The target is a YgiT-type zinc finger domain-containing protein from Thermoactinomycetaceae.

Target sequence: MSYCCGASTIGFIGSYRSESVMVHKVPLMYCPVCHDVQVHPSVREEFELVVEYAREDRVREVTLRDTITPEMIAEWKEYGVSFQESEDFEPILREQIDHSLDLLRVSKVLNDKEWGEELKHRLHVLSDQLKELEEQKEESK

Starting nanobody, numbered sequentially along the chain: QVQLQESGGGLVQAGGSLRLSCAVSGIIFSIYSMYWYRQAPGKQRELVAIIFSSGRTNYADSAKGRFTISRDNTKNTVYLQMDNLKPEDTAVYYCNADGFLRYYWGQGTQVTVSS

This is the structural model for those sequences.
């Protein structure tokens, strides 16, 4: 089980930007305490090579793997994570943004500044992910 | 699969007590914040109480001093102890788990407080 800041990390498959290259379908780890997102260790070397290769070819977007197999998901889940197998994260991100906005309003009613700051950070991360997905869909057309 | 199952609701006289439970499966329970909401007929759903993964709690004004939220991470269960119940506490009570990418709702349990 992966840990950060005294809590287990939460895994997902998403997009991650490195050195002006957007890499899609990357297994990522999210810390629920500090909200940091990191590339899963099991693919870190492959990820770095893909970024270097994309930079050399002047490609701004690549997919880490075209096919995500059940065996890959099982390996990544051993780090105490659950992964979404669907390729379309946009509805999930939109729903979570709406939910987080509702929670932010609640945090203000309760005058819970610590929780409010955590929710603002979550919204920032979620909004960046949604923006990258929307840009990806527009460029793929 | 993620499941949230509320229990412990029912009919109680004003001034009485109930303890609600929400059993959770399919997630790493200890890292989720857990919530109780309620919705009375014709009203919007409102927060009652929250317990963060750290154990820190917060309450809506209507619940302060009367309700206590708690969690047992070994049983993957969150509780709402409701004391000194009033007719205005009559509602369907919902359990909610909140995570980074996903949040989950239970089906609700009816609490009815008679005068």
């Amino acid at each position: 089980m992966s840990y950060c800041c005294g809590a287990s990390t939460i895994g997902f498959i998403g997009s991650y930007r490195s050195e002006s290259v957007m890499v899609h379908k990357v297994p990522l780890m999210y810390c629920p305490v500090c909200h940091d997102v990191q590339v899963h260790p099991s693919v870190r070397e492959e990820f770095e090579l893909v970024v270097e290769y994309a930079r050399e070819d002047r490609v701004r977007e690549v997919t880490l793997r075209d096919t995500i197999t059940p065996e890959m998901i099982a390996e990544w889940k051993e780090y105490g994570v659950s992964f979404q197998e669907s390729e379309d994260f946009e509805p999930i991100l939109r729903e979570q943004i709406d939910h987080s906005l509702d929670l932010l309003r609640v945090s203000k009613v309760l005058n819970d500044k610590e929780w409010g700051e955590e929710l603002k950070h979550r919204l920032h991360v979620l909004s960046d992910q949604l923006k990258e997905l929307e840009e990806q869909k527009e460029e793929s057309k | 699969q993620v499941q949230l199952q509320e229990s412990g609701g029912g009919l109680v006289q004003a001034g009485g007590s109930l303890r609600l439970s929400c059993a959770v499966s399919g997630i790493i329970f200890s890292i989720y914040s857990m919530y109780w909401y309620r919705q009375a007929p014709g009203k919007q759903r409102e927060l009652v109480a929250i317990i963060f993964s750290s154990g820190r709690t917060n309450y809506a004004d209507s619940a302060k001093g009367r309700f206590t939220i708690s969690r047992d991470n070994t049983k993957n269960t969150v509780y709402l102890q409701m004391d000194n119940l009033k007719p205005e506490d009559t509602a369907v009570y919902y359990c909610n788990a909140d995570g980074f990418l996903r949040y989950y709702w239970g089906q609700g349990t009816q609490v009815t407080v008679s005068s």

Every structure and binding outcome here was computed, and none was measured in an experiment.

The first design changed N to R at position 58 of the binder, and the modelled interface deteriorated. In CDR2, N58 had rested against target L110 and hydrogen-bonded to D112. Arginine might seem a natural partner for aspartate, but the variant could not be placed reliably; perhaps it was too long for the site. The starting nanobody remained the reference.

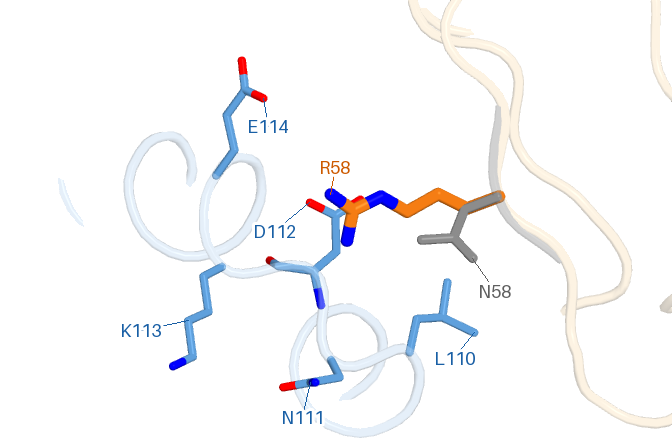
N to R at position 58, overlaid on the reference pose, with the old side chain gray, the new one orange and target residues L110 to E114 blue. In every panel, a dashed line is a polar contact in that particular model; the text follows the consensus of the predictions, so the two can differ.

Next came I to D at position 50 with Y to S at position 103, a pair predicted to weaken binding. I50 had packed on target W115, while Y103 in CDR3 had hydrogen-bonded to E95 and lain against E95 and H99. No dependable pose emerged. A charge beside tryptophan or the loss of tyrosine's reach could each have been responsible.

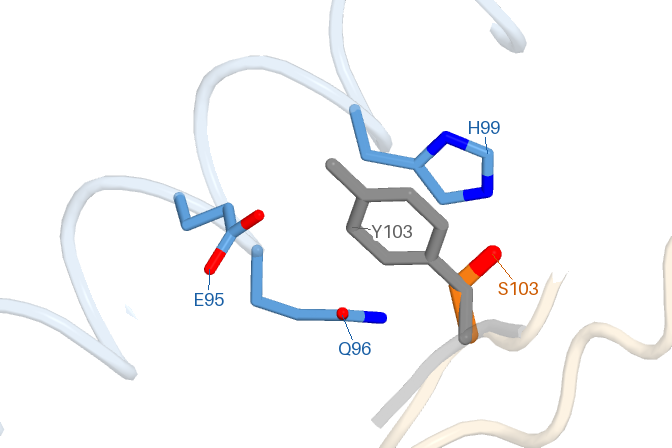
Y to S at position 103, overlaid on the reference pose, near target E95, Q96 and H99.

Changing Y to E at position 35 and F to I at position 100 reduced predicted binding. Y35 in CDR1 had leaned on target W115. F100 had nestled among target F12, Y30, R122, V125 and L126, its backbone bonded to Q96. Both substitutions removed aromatic rings from largely nonpolar surroundings, but the new pose was uncertain and their effects could not be separated.

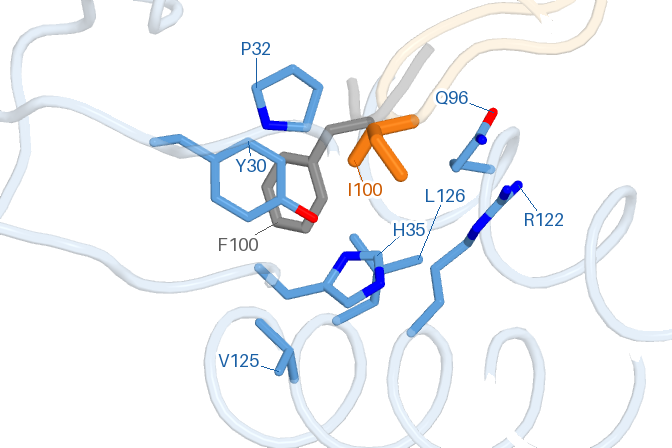
F to I at position 100, with target residues including Y30, R122, V125 and L126.

The combination of D to T at position 98 and L to I at position 101 was predicted to be harmful. D98 had formed a salt bridge with target R122 and a hydrogen bond with H99, and L101 had touched F12. The variant's contacts were unresolved. Threonine lacks the charge for that bridge, though the altered branching at 101 may also have mattered.

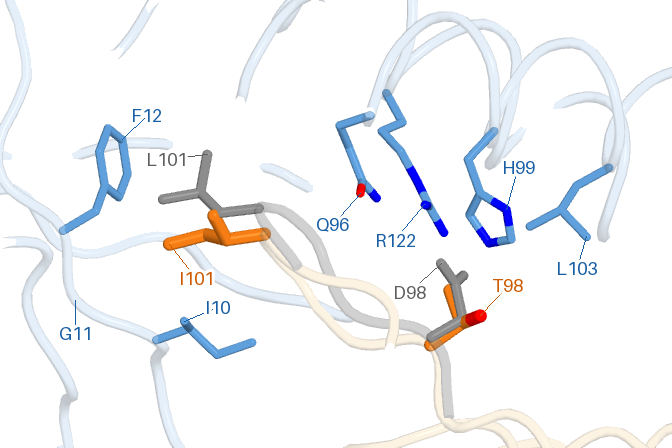
D to T at position 98 and L to I at position 101, overlaid on the reference pose, near target F12, H99 and R122.

With R to H at position 56, the modelled interface deteriorated and had no well-defined pose. R56 had made salt bridges to target D112 and E114. Histidine is shorter and mostly neutral, so it was probably a poor partner for this acidic patch.

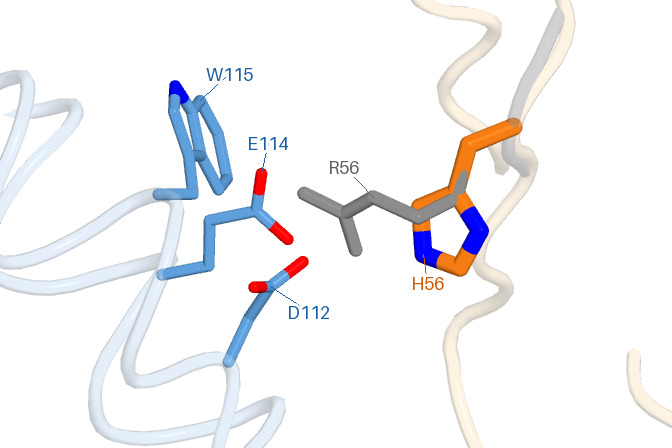
R to H at position 56, overlaid on the reference pose, near target D112, E114 and W115.

A lone substitution, D to A at position 98, was predicted to weaken binding. Alanine could offer neither the bridge to target R122 nor the hydrogen bond to H99. Although its placement was uncertain, this design suggested that the aspartate mattered in its own right.

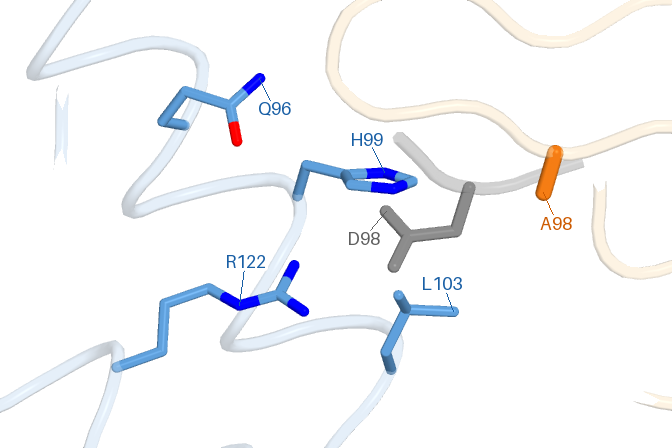
D to A at position 98, with target Q96, H99, L103 and R122.

Predicted binding fell when F to Y at position 52 was paired with Y to D at position 103. F52 had packed on target W115 and now carried a hydroxyl, while aspartate at 103 could have repelled target E95. Without a trustworthy pose, neither explanation could be singled out.

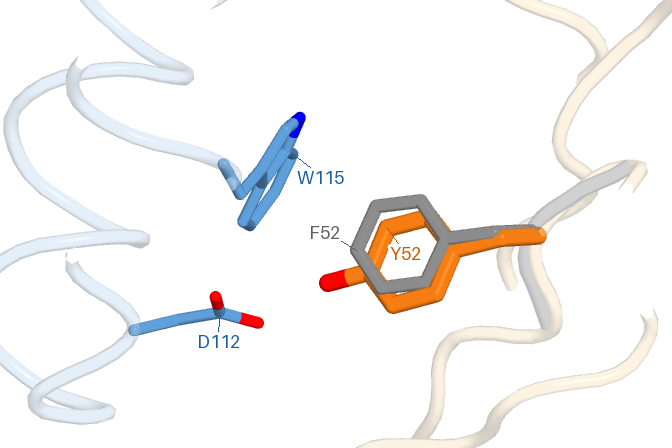
F to Y at position 52, overlaid on the reference pose, near target D112 and W115.

Changing Y to S at position 59 left predicted binding essentially unchanged. Y59 had only grazed target L110, so there was presumably little to lose, although the variant's own pose was unclear. The substitution was not kept.

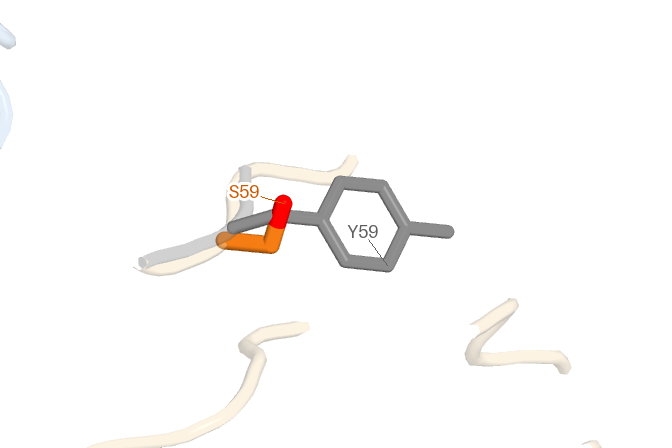
Y to S at position 59, overlaid on the reference pose, with no target residue near enough to draw.

The substitution of Y to W at position 103 was predicted to be harmless but brought no clear gain. Tryptophan may have stood in for tyrosine against target E95 and H99, but the model could not position it with confidence. The reference was still the starting nanobody.

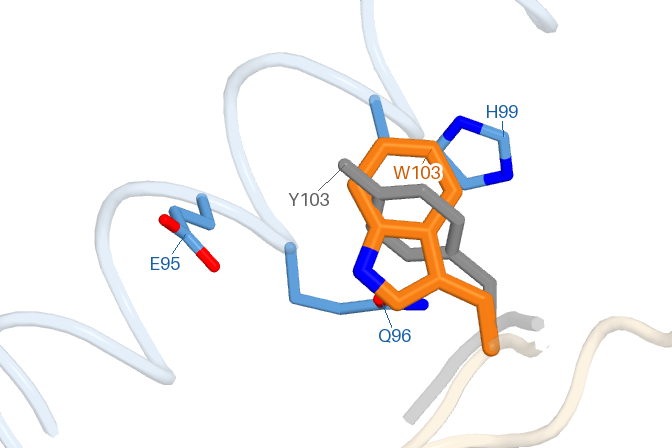
Y to W at position 103, with target E95, Q96 and H99.

Together, F to V at position 100 and L to T at position 101 reduced predicted binding and left the pose unsettled. Both side chains were smaller than those they replaced. Valine may have underfilled the site by target Y30, V125 and L126, or polar threonine may have suited F12 poorly.

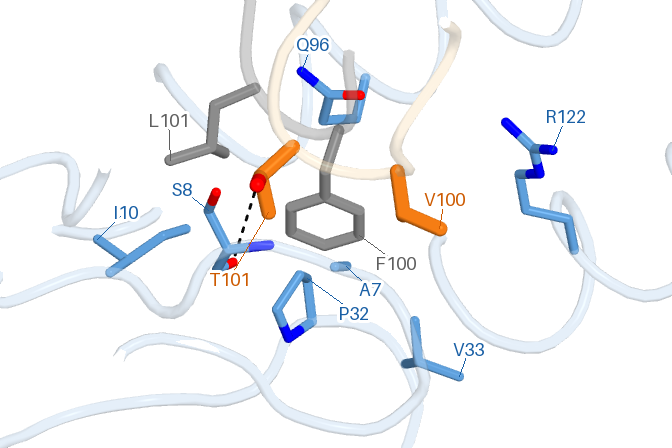
F to V at position 100 and L to T at position 101, with target residues including I10, P32, Q96 and R122.

With Y to Q at position 103, the modelled interface improved. Like tyrosine, Q103 hydrogen-bonded to target E95 and lay against H99; it stopped packing on E95 and added a backbone hydrogen bond to Q96. The pose shifted, so that binder D98 also bonded to Q96 and R102 met target I92, while F100 lost its backbone bond to Q96. A slimmer, neutral side chain that still reached E95 may have let CDR3 settle better. This design became the reference.

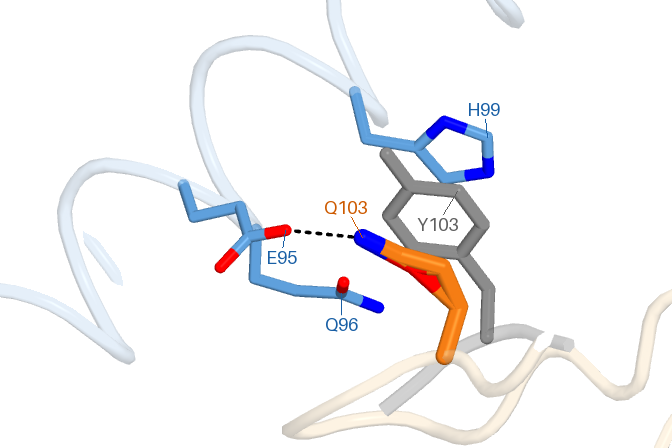
Y to Q at position 103, with target E95, Q96 and H99.

On that background, Y to R at position 35 was predicted to weaken binding sharply. In the reference, Y35 packed on target L103 as well as W115. No credible pose was found for arginine, whose charge was probably unwelcome on this hydrophobic patch.

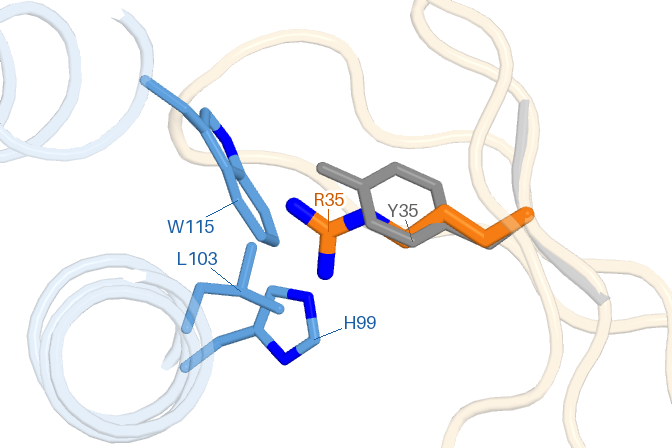
Y to R at position 35, overlaid on the reference pose, near target H99, L103 and W115.

Combining Y to R at position 32 with F to Y at position 100 greatly reduced predicted binding. Binder Y32 had hydrogen-bonded to target S82, and F100 had sat among Y30, R122, V125 and L126. Disturbing that bond or pushing a hydroxyl into the tightly packed site could have been costly, but the ill-defined pose could not distinguish them.

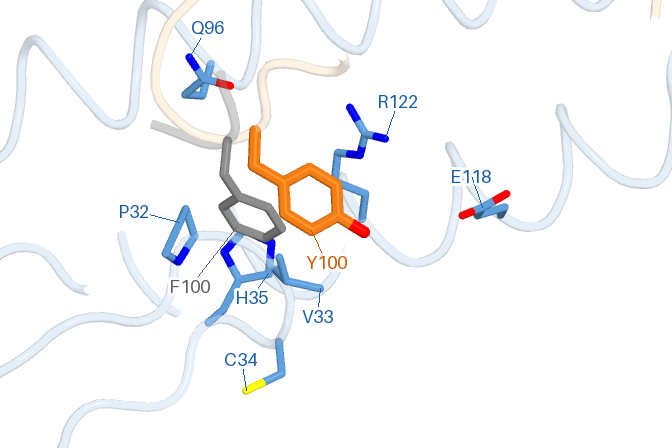
F to Y at position 100, with target residues including P32, H35, Q96 and R122.

With Y to I at position 35 and Y to F at position 59, predicted binding was greatly improved. I35 kept the contact with target L103 but gave up W115, and F59 brushed L110 just as tyrosine had. Elsewhere, framework L47 gained packing on target V106. A compact hydrophobic residue at 35 may have allowed a closer fit, but these modest contact changes did not fully explain the gain, and neither substitution was tested alone. Both were carried into the new reference.

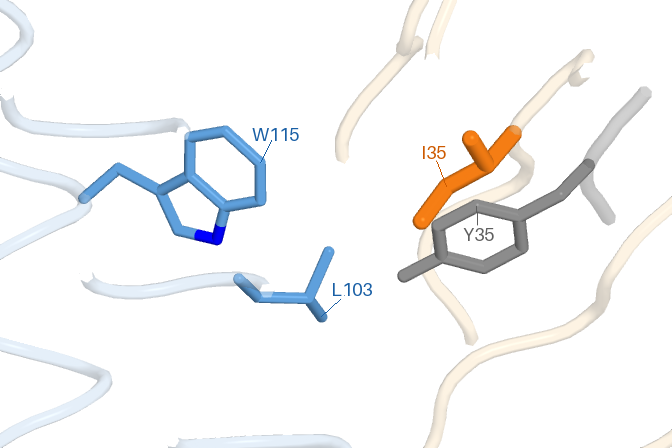
Y to I at position 35, with target L103 and W115.

The change of N to E at position 58 was predicted to be very harmful. Asparagine had still been touching target L110 and bonding to D112; the variant's arrangement was unresolved. Glutamate may have repelled D112, but since arginine had also fared poorly, the site seemed to prefer a short, neutral side chain.

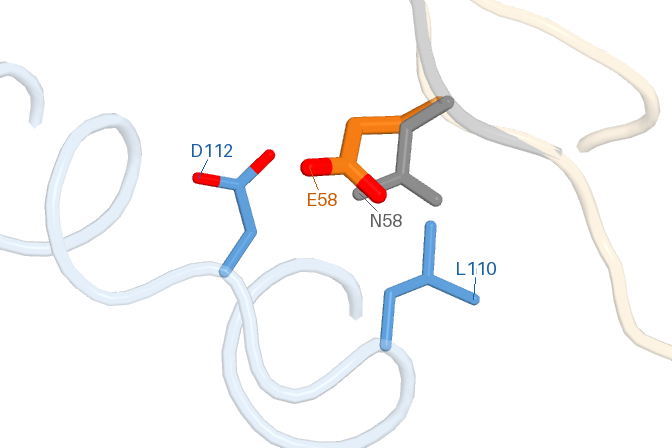
N to E at position 58, overlaid on the reference pose, near target L110 and D112.

Changing R to K at position 102 left predicted binding about the same. R102 had packed on target Q84 and I92 and formed a salt bridge with E87, whereas lysine only skimmed Q84 and Q96. Binder Q103 lost its backbone bond to Q96, and R56 gained packing on target E114. The contacts did not explain why these losses cost so little, and the reference kept arginine.

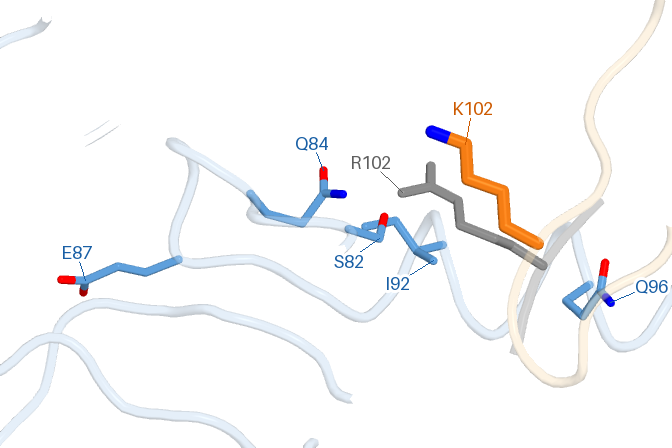
R to K at position 102, with target S82, Q84, E87, I92 and Q96.

The best design overall therefore carried Y to I at position 35, Y to F at position 59 and Y to Q at position 103. Its predicted binding was far better than at the start, with moderate confidence in the interface.

Its sequence was: QVQLQESGGGLVQAGGSLRLSCAVSGIIFSIYSMIWYRQAPGKQRELVAIIFSSGRTNFADSAKGRFTISRDNTKNTVYLQMDNLKPEDTAVYYCNADGFLRQYWGQGTQVTVSS

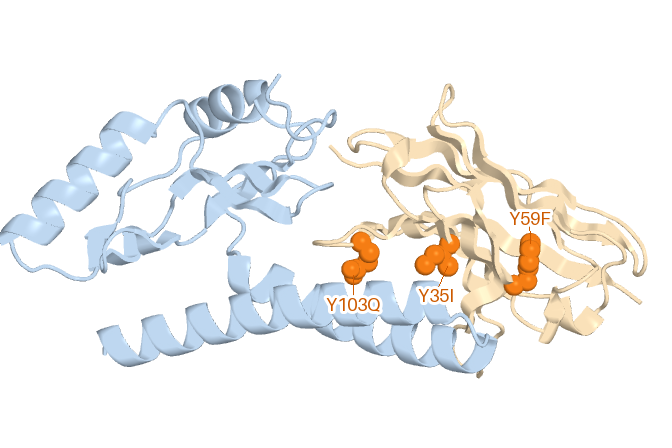
The final complex, with the target pale blue, the binder pale orange and side chains that differ from the start as orange spheres.

What did this target want? In CDR3, the predictions favored aspartate at binder position 98 for target R122 and H99, and glutamine at 103 for E95, Q96 and H99. They favored keeping F100 against target Y30, V125 and L126 and L101 against F12, although those positions were only changed in pairs. Position 102 tolerated arginine or lysine.

Across the hydrophobic stretch of target L103, V106 and W115, the favored binder offered nonpolar I35, L47, I50 and F52, with F59 at the edge. Beside it, the predictions favored a long, positive side chain at 56 for target D112 and E114, and a short, neutral amide at 58. They argued against charge at 35 or 58, against removing the charge at 56 or 98 and, more tentatively, against acids at 50 or 103 and any replacement of the phenyl ring at 100.